# Antibody edits at the surface of kynurenine formamidase

Target, kynurenine formamidase: MRMIDLSHFIEEGMPQYPGQPEIKVERLVEVEKDGYQLTELKYVVHLGTHCDAPAHFIEKGDTIEKLPVDFYSGEAVIVDVPHLPDRLMRPELLEGVDLKEGDIVIFRTGMSKYWREEAYIKEFPYLTEELAHFLVDKKVKAIGLDTISPDPVETEDFPVHHVLLGNKVGIIENLTNLEAIDKKRFLFIALPLKIKGSDGSPVRAVAILE

Starting antibody Fv, numbered sequentially along each chain: VH: QVQLQESGPGLVKPSETLSLTCTVSGFPVGGKVWHWVRQAPGKGLEWLGVILPLGFTLYNTPFTSRLTISVDTSKNQFSLKLSSVTAADTAVYYCARGKDEEGFHWGQGTLVTVSS VL: EIVLTQSPDFQSVTPKEKVTITCRASQSVRSFLHWYQQKPDQSPKLLIKHVSTLESGIPSRFSGSGSGTDFTLTINSLEAEDAATYYCQQSNRYPYTFGQGTKLEIK

All structures and binding effects here are computational predictions, not experimental measurements.

## The VH loops facing target V153 to F158

Problem: The starting design is the first incumbent, or best design so far. How would a version differing only by VH L54W/R97N/K99Y compare in affinity?

Solution: Its predicted affinity is lower, so the edits are dropped. In the incumbent, VH L54 rests against target Y17 and F158, while VH R97 forms a salt bridge with target E156 and VH K99 lies against the same glutamate. The variant cannot be placed reliably. Removing positive charges beside an acid is a plausible cost, but this trial cannot separate the three edits.

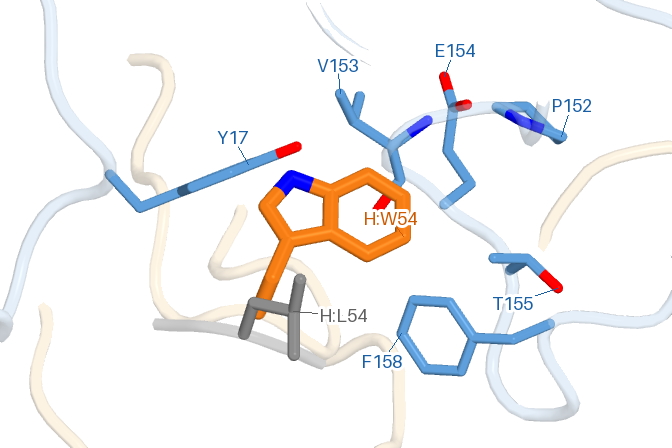
VH L54W is overlaid on the earlier pose near target Y17 and F158, with the old side chain gray, the new one orange and target residues blue. In every panel, a dashed line is a polar contact in that particular model; the description keeps to bonds found in a majority of the models.

Problem: What is VH L52G likely to do to binding?

Solution: It is predicted to diminish it, and leucine stays. VH L52 sits against target V153 and E154. No dependable pose emerges with glycine, which presumably removes useful nonpolar surface and loosens the loop.

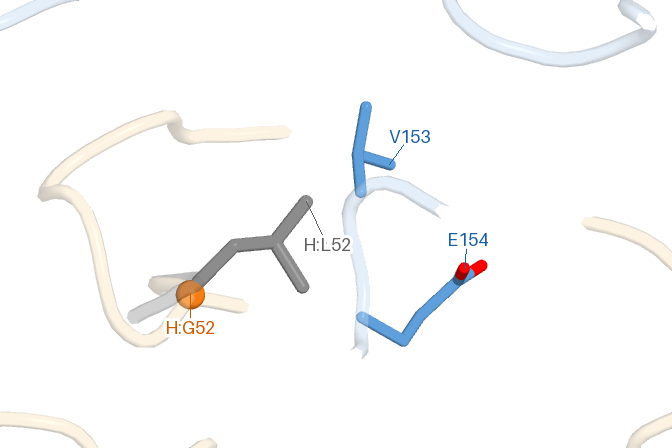
VH L52G is overlaid on the earlier pose beside target V153 and E154.

Problem: Could VH L52Y weaken the interaction?

Solution: Yes, it is predicted to, so the incumbent stands. Tyrosine's contacts are uncertain. With both a smaller and a larger residue faring worse, the space beside target V153 and E154 seems to suit leucine's size and shape.

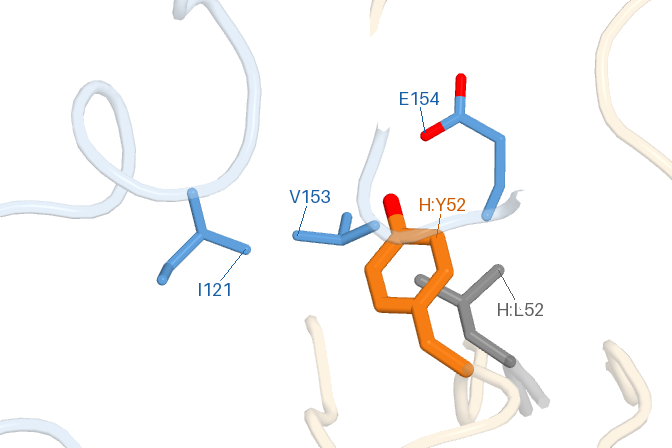
VH L52Y is shown with target I121, V153 and E154.

Problem: Does VH L52Y/F56L/E101Y bind less or more avidly than the incumbent?

Solution: Less avidly, by prediction, and no edit is kept. In the incumbent, VH F56 touches target Y17, P18 and I121, and VH E101 sits near the similarly charged target E154. The variant's placement is unclear. Any relief of repulsion appears insufficient in a combination containing VH L52Y, which is already unfavorable alone.

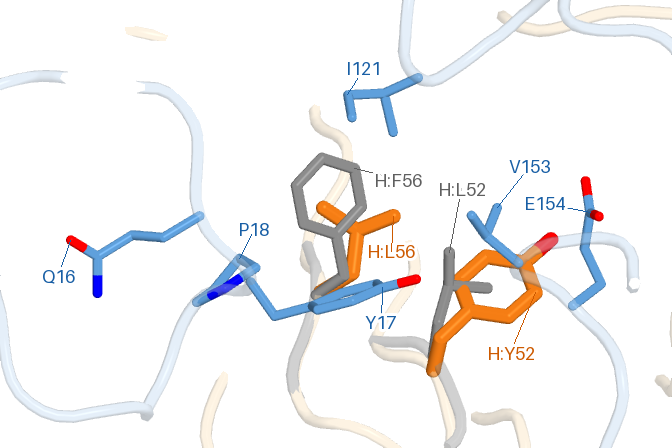
VH L52Y/F56L is overlaid on the earlier pose near target Y17, P18, I121, V153 and E154.

Problem: How does binding shift, if at all, with VH V33L?

Solution: Predicted binding shifts upward, making this the incumbent. Like valine, leucine contacts target E154 and E156 and hydrogen bonds to E156 through its backbone. Elsewhere, VH L58 reaches target E118, and VH D100 replaces VH E101 as the acid near target E154. The unchanged local contacts do not explain the gain, though the longer side chain may settle the loops differently.

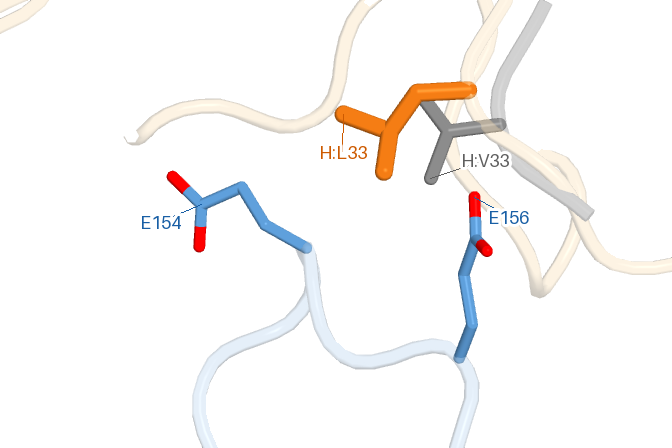
VH V33L is shown with target E154 and E156.

## VL CDR1 and VH CDR2

Problem: Following VL R30F, how does the binder compare with the incumbent?

Solution: It is predicted to bind far worse, so arginine stays. VL R30 lies against target D86, and the variant has no trustworthy pose. Phenylalanine offers neither positive charge nor side-chain hydrogen bonds, which probably makes it a poor partner for aspartate.

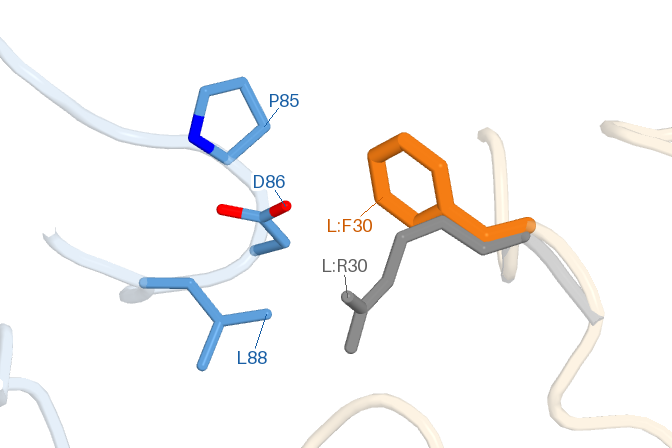
VL R30F is overlaid on the earlier pose near target P85, D86 and L88.

Problem: Imagine the incumbent with only VH L54N added. How would its affinity compare?

Solution: Computed affinity is far lower, and the edit is discarded. Leucine meets the rings of target Y17 and F158, whereas asparagine's contacts cannot be assigned. The two side chains are similar in size, so the loss suggests that this aromatic patch needs a hydrophobic partner.

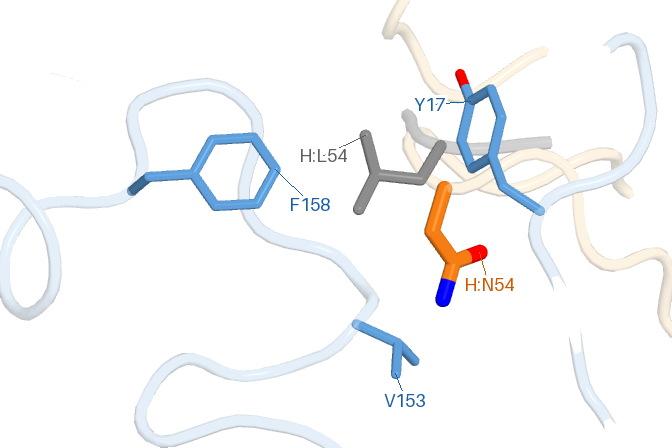
VH L54N is shown with target Y17, V153 and F158.

Problem: What is VH L58F likely to do to binding?

Solution: It is predicted to enhance it, and the edit carries forward. Leucine touches target E118 and K122, while phenylalanine keeps only K122. VH D100 is no longer close to target E154, but VL R93 loses its salt bridge to target E123. A broad ring against lysine's hydrocarbon stem, together with less repulsion, may outweigh the lost contacts.

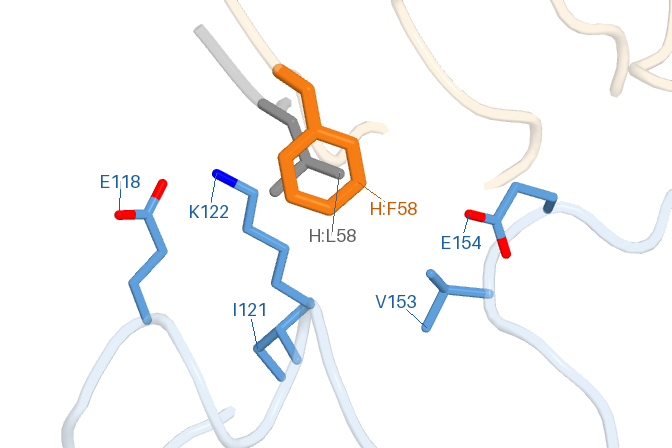
VH L58F is shown with target E118, I121 and K122.

## Around target E154 and D86

Problem: Could VH D100H weaken the interaction?

Solution: That is unlikely, as predicted binding stays similar, and the incumbent is retained. Aspartate has no consistent target contact at this stage, whereas histidine leans against target E154. An added contact need not help, perhaps because it also displaces water from polar groups.

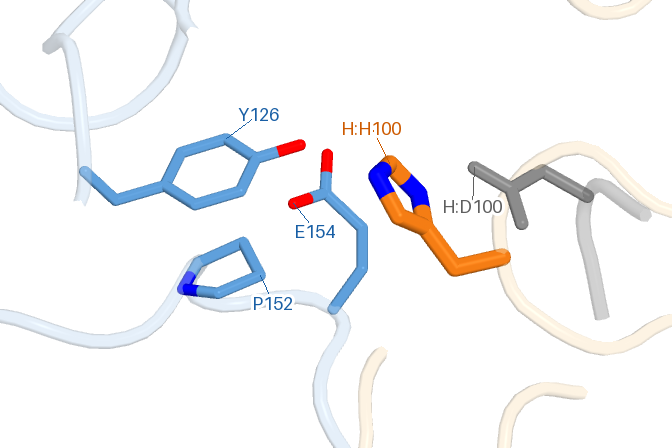
VH D100H is shown with target Y126, P152 and E154.

Problem: With VH L58F now in place, does a VL R30F variant bind less or more avidly than the incumbent?

Solution: Far less avidly, the prediction says, so it is again rejected. Here arginine both touches target D86 and forms a salt bridge with it. The variant cannot be positioned with confidence. Losses in both backgrounds support a need for polar, probably positive, chemistry here.

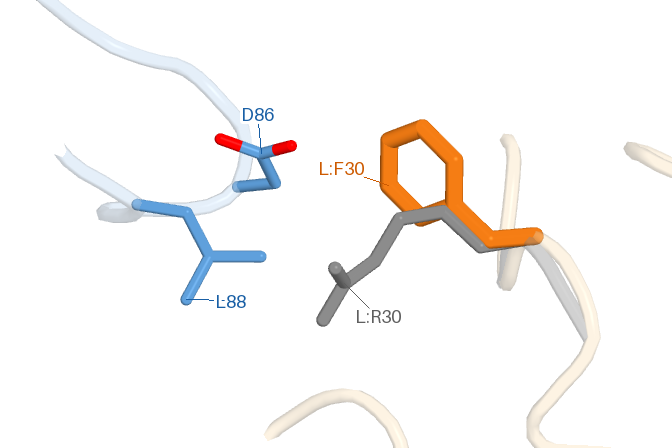
VL R30F is overlaid on the earlier pose beside target D86 and L88.

Problem: How does binding shift, if at all, with VH G31E/G55D plus VL Y94W?

Solution: Modelled binding shifts sharply downward, and all three edits are dropped. In the incumbent, VH G31 grazes target E156, VH G55 grazes target P18, and VL Y94 hydrogen bonds to target E154. The new contacts are unknown. Added acids may repel this acidic surface, replacing glycines may strain the loops, and tryptophan lacks tyrosine's hydroxyl, but no single cause is isolated.

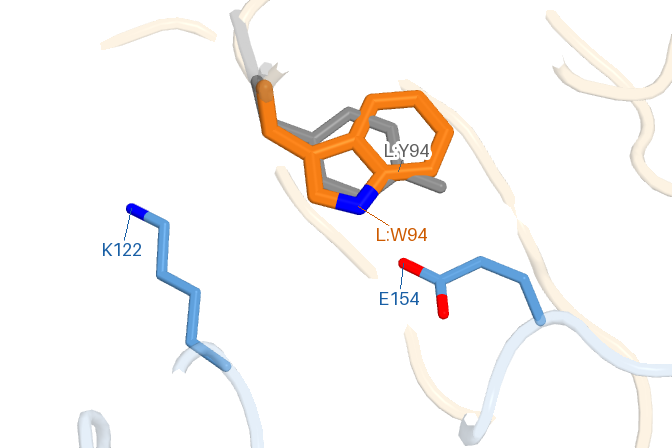
VL Y94W is overlaid on the earlier pose near target K122 and E154.

## VH CDR2 and the surrounding loops

Problem: Following VH F56G, how does the binder compare with the incumbent?

Solution: It is predicted to bind better and becomes the incumbent. Phenylalanine covers target Q16, Y17, P18, I121 and V153, while glycine only brushes target P18 and G19. Neighbors take over: VH L52 gains target P18, and VH F58 gains target I121 and V153. The ring may have been keeping them from a better fit. The gain comes despite lost packing between VH L33 and target E156 and between VH L52 and target V153, and a lost salt bridge from VL R30 to target D86.

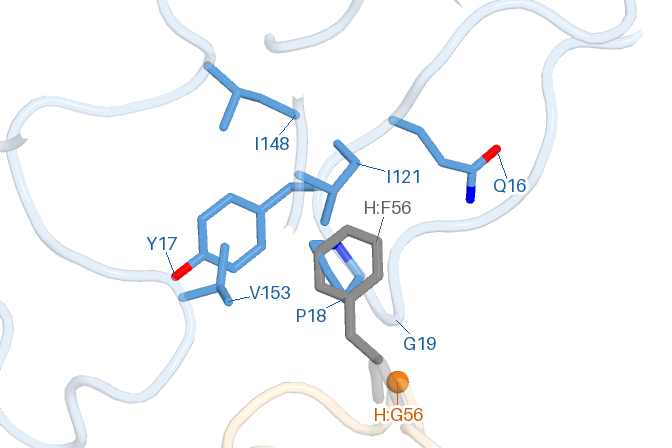
VH F56G is shown with target Q16, Y17, P18, G19, I121 and V153.

Problem: Imagine a version differing from the incumbent only by VH L33V/P53A/L54F. How would its affinity compare?

Solution: Predicted affinity is higher, and all three edits carry forward. The restored VH V33 regains packing against target E156. VH A53 keeps proline's contact with target E156 but not E154, and VH F54 keeps leucine's contact with target F158 but not Y17.

The pose also shifts. VL R30 now hydrogen bonds to target H83, VH F58 trades target K122 and V153 for P18, and VH K99 loses a salt bridge to target D157. Aromatic pairing or the overall reseating could help, but no one edit can take the credit.

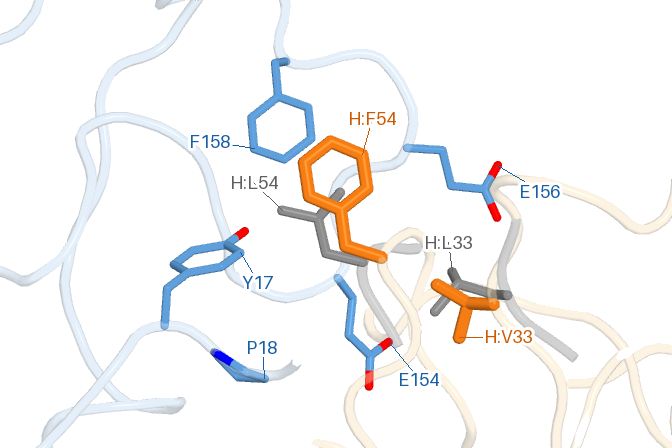
VH L33V/L54F is shown with target Y17, E154, E156 and F158.

Problem: What is VH G56A plus VL R30K/Y94R likely to do to binding?

Solution: It is expected to diminish it greatly, so the incumbent stands. Before the edits, VH G56 skims target P18 and G19, VL R30 hydrogen bonds to target H83 and the L84 backbone, and VL Y94 touches target K122 and hydrogen bonds to target E154. The variant yields no reliable arrangement. Alanine may crowd the loop, lysine may not reproduce arginine's hydrogen bonds, or the new arginine may repel target K122.

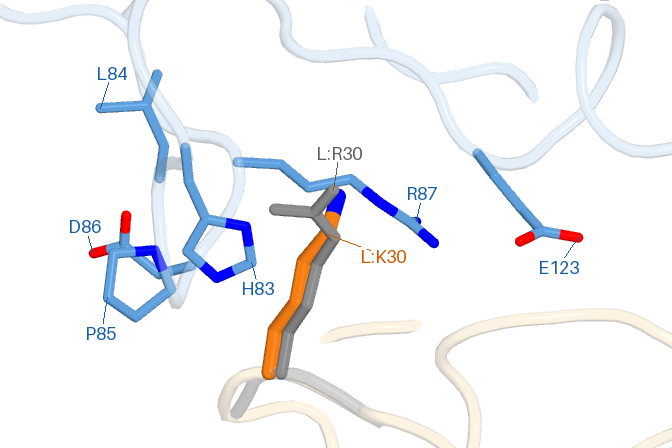
VL R30K is overlaid on the earlier pose near target H83, L84, P85, D86 and R87.

Problem: Could VH V33Y weaken the interaction?

Solution: Yes, the predicted weakening is large, and valine stays. Valine fits against target E154 and E156, with a backbone hydrogen bond to the latter. Tyrosine's placement is unresolved. Since leucine is also accommodated here, the likely obstacle is the bulk of a rigid ring.

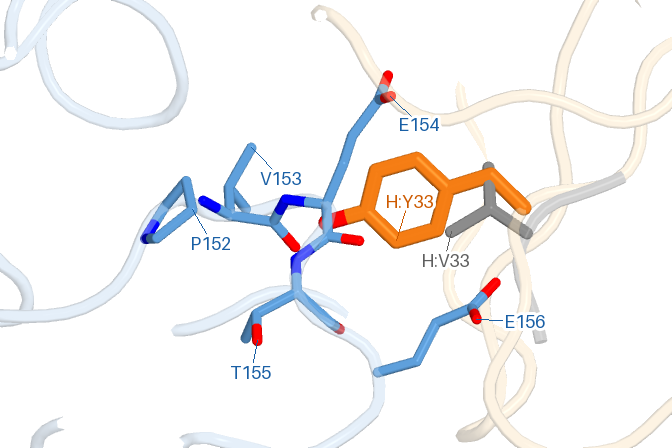
VH V33Y is overlaid on the earlier pose near target E154, T155 and E156.

## The whole interface

The best design carries VH P53A/L54F/F56G/L58F with VL unchanged. It has a confidently modelled interface and is predicted to bind far better than the start.

Final design: VH: QVQLQESGPGLVKPSETLSLTCTVSGFPVGGKVWHWVRQAPGKGLEWLGVILAFGGTFYNTPFTSRLTISVDTSKNQFSLKLSSVTAADTAVYYCARGKDEEGFHWGQGTLVTVSS VL: EIVLTQSPDFQSVTPKEKVTITCRASQSVRSFLHWYQQKPDQSPKLLIKHVSTLESGIPSRFSGSGSGTDFTLTINSLEAEDAATYYCQQSNRYPYTFGQGTKLEIK

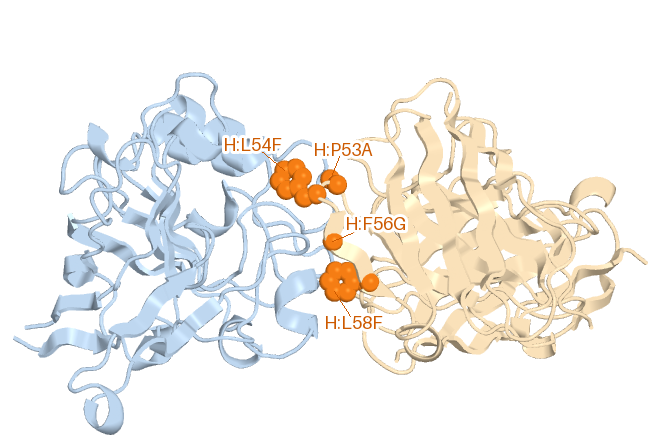
The final complex shows the target in pale blue and the binder in pale orange, with side chains that differ from the start as orange spheres.

At the acidic target residues E154 and E156, the predictions favor aliphatic packing from valine or leucine at VH 33 and leucine at VH 52. Around these sit positive VH K32, R97 and K99 and hydrogen-bonding VL Y94 and Y96, although none of those is tested alone.

On the nonpolar surface, they favor a hydrophobic residue at VH 54 against target F158 and phenylalanine at VH 58 against target P18 and I121, with glycine at VH 56 apparently leaving room. Along target H83 to R87, they favor keeping arginine at VL 30.

The clearest choices to avoid are tyrosine at VH 33, glycine or tyrosine at VH 52, asparagine at VH 54 and phenylalanine at VL 30. Combined edits also caution, less firmly, against removing positive charge or adding acid near target E156, and against replacing VL Y94.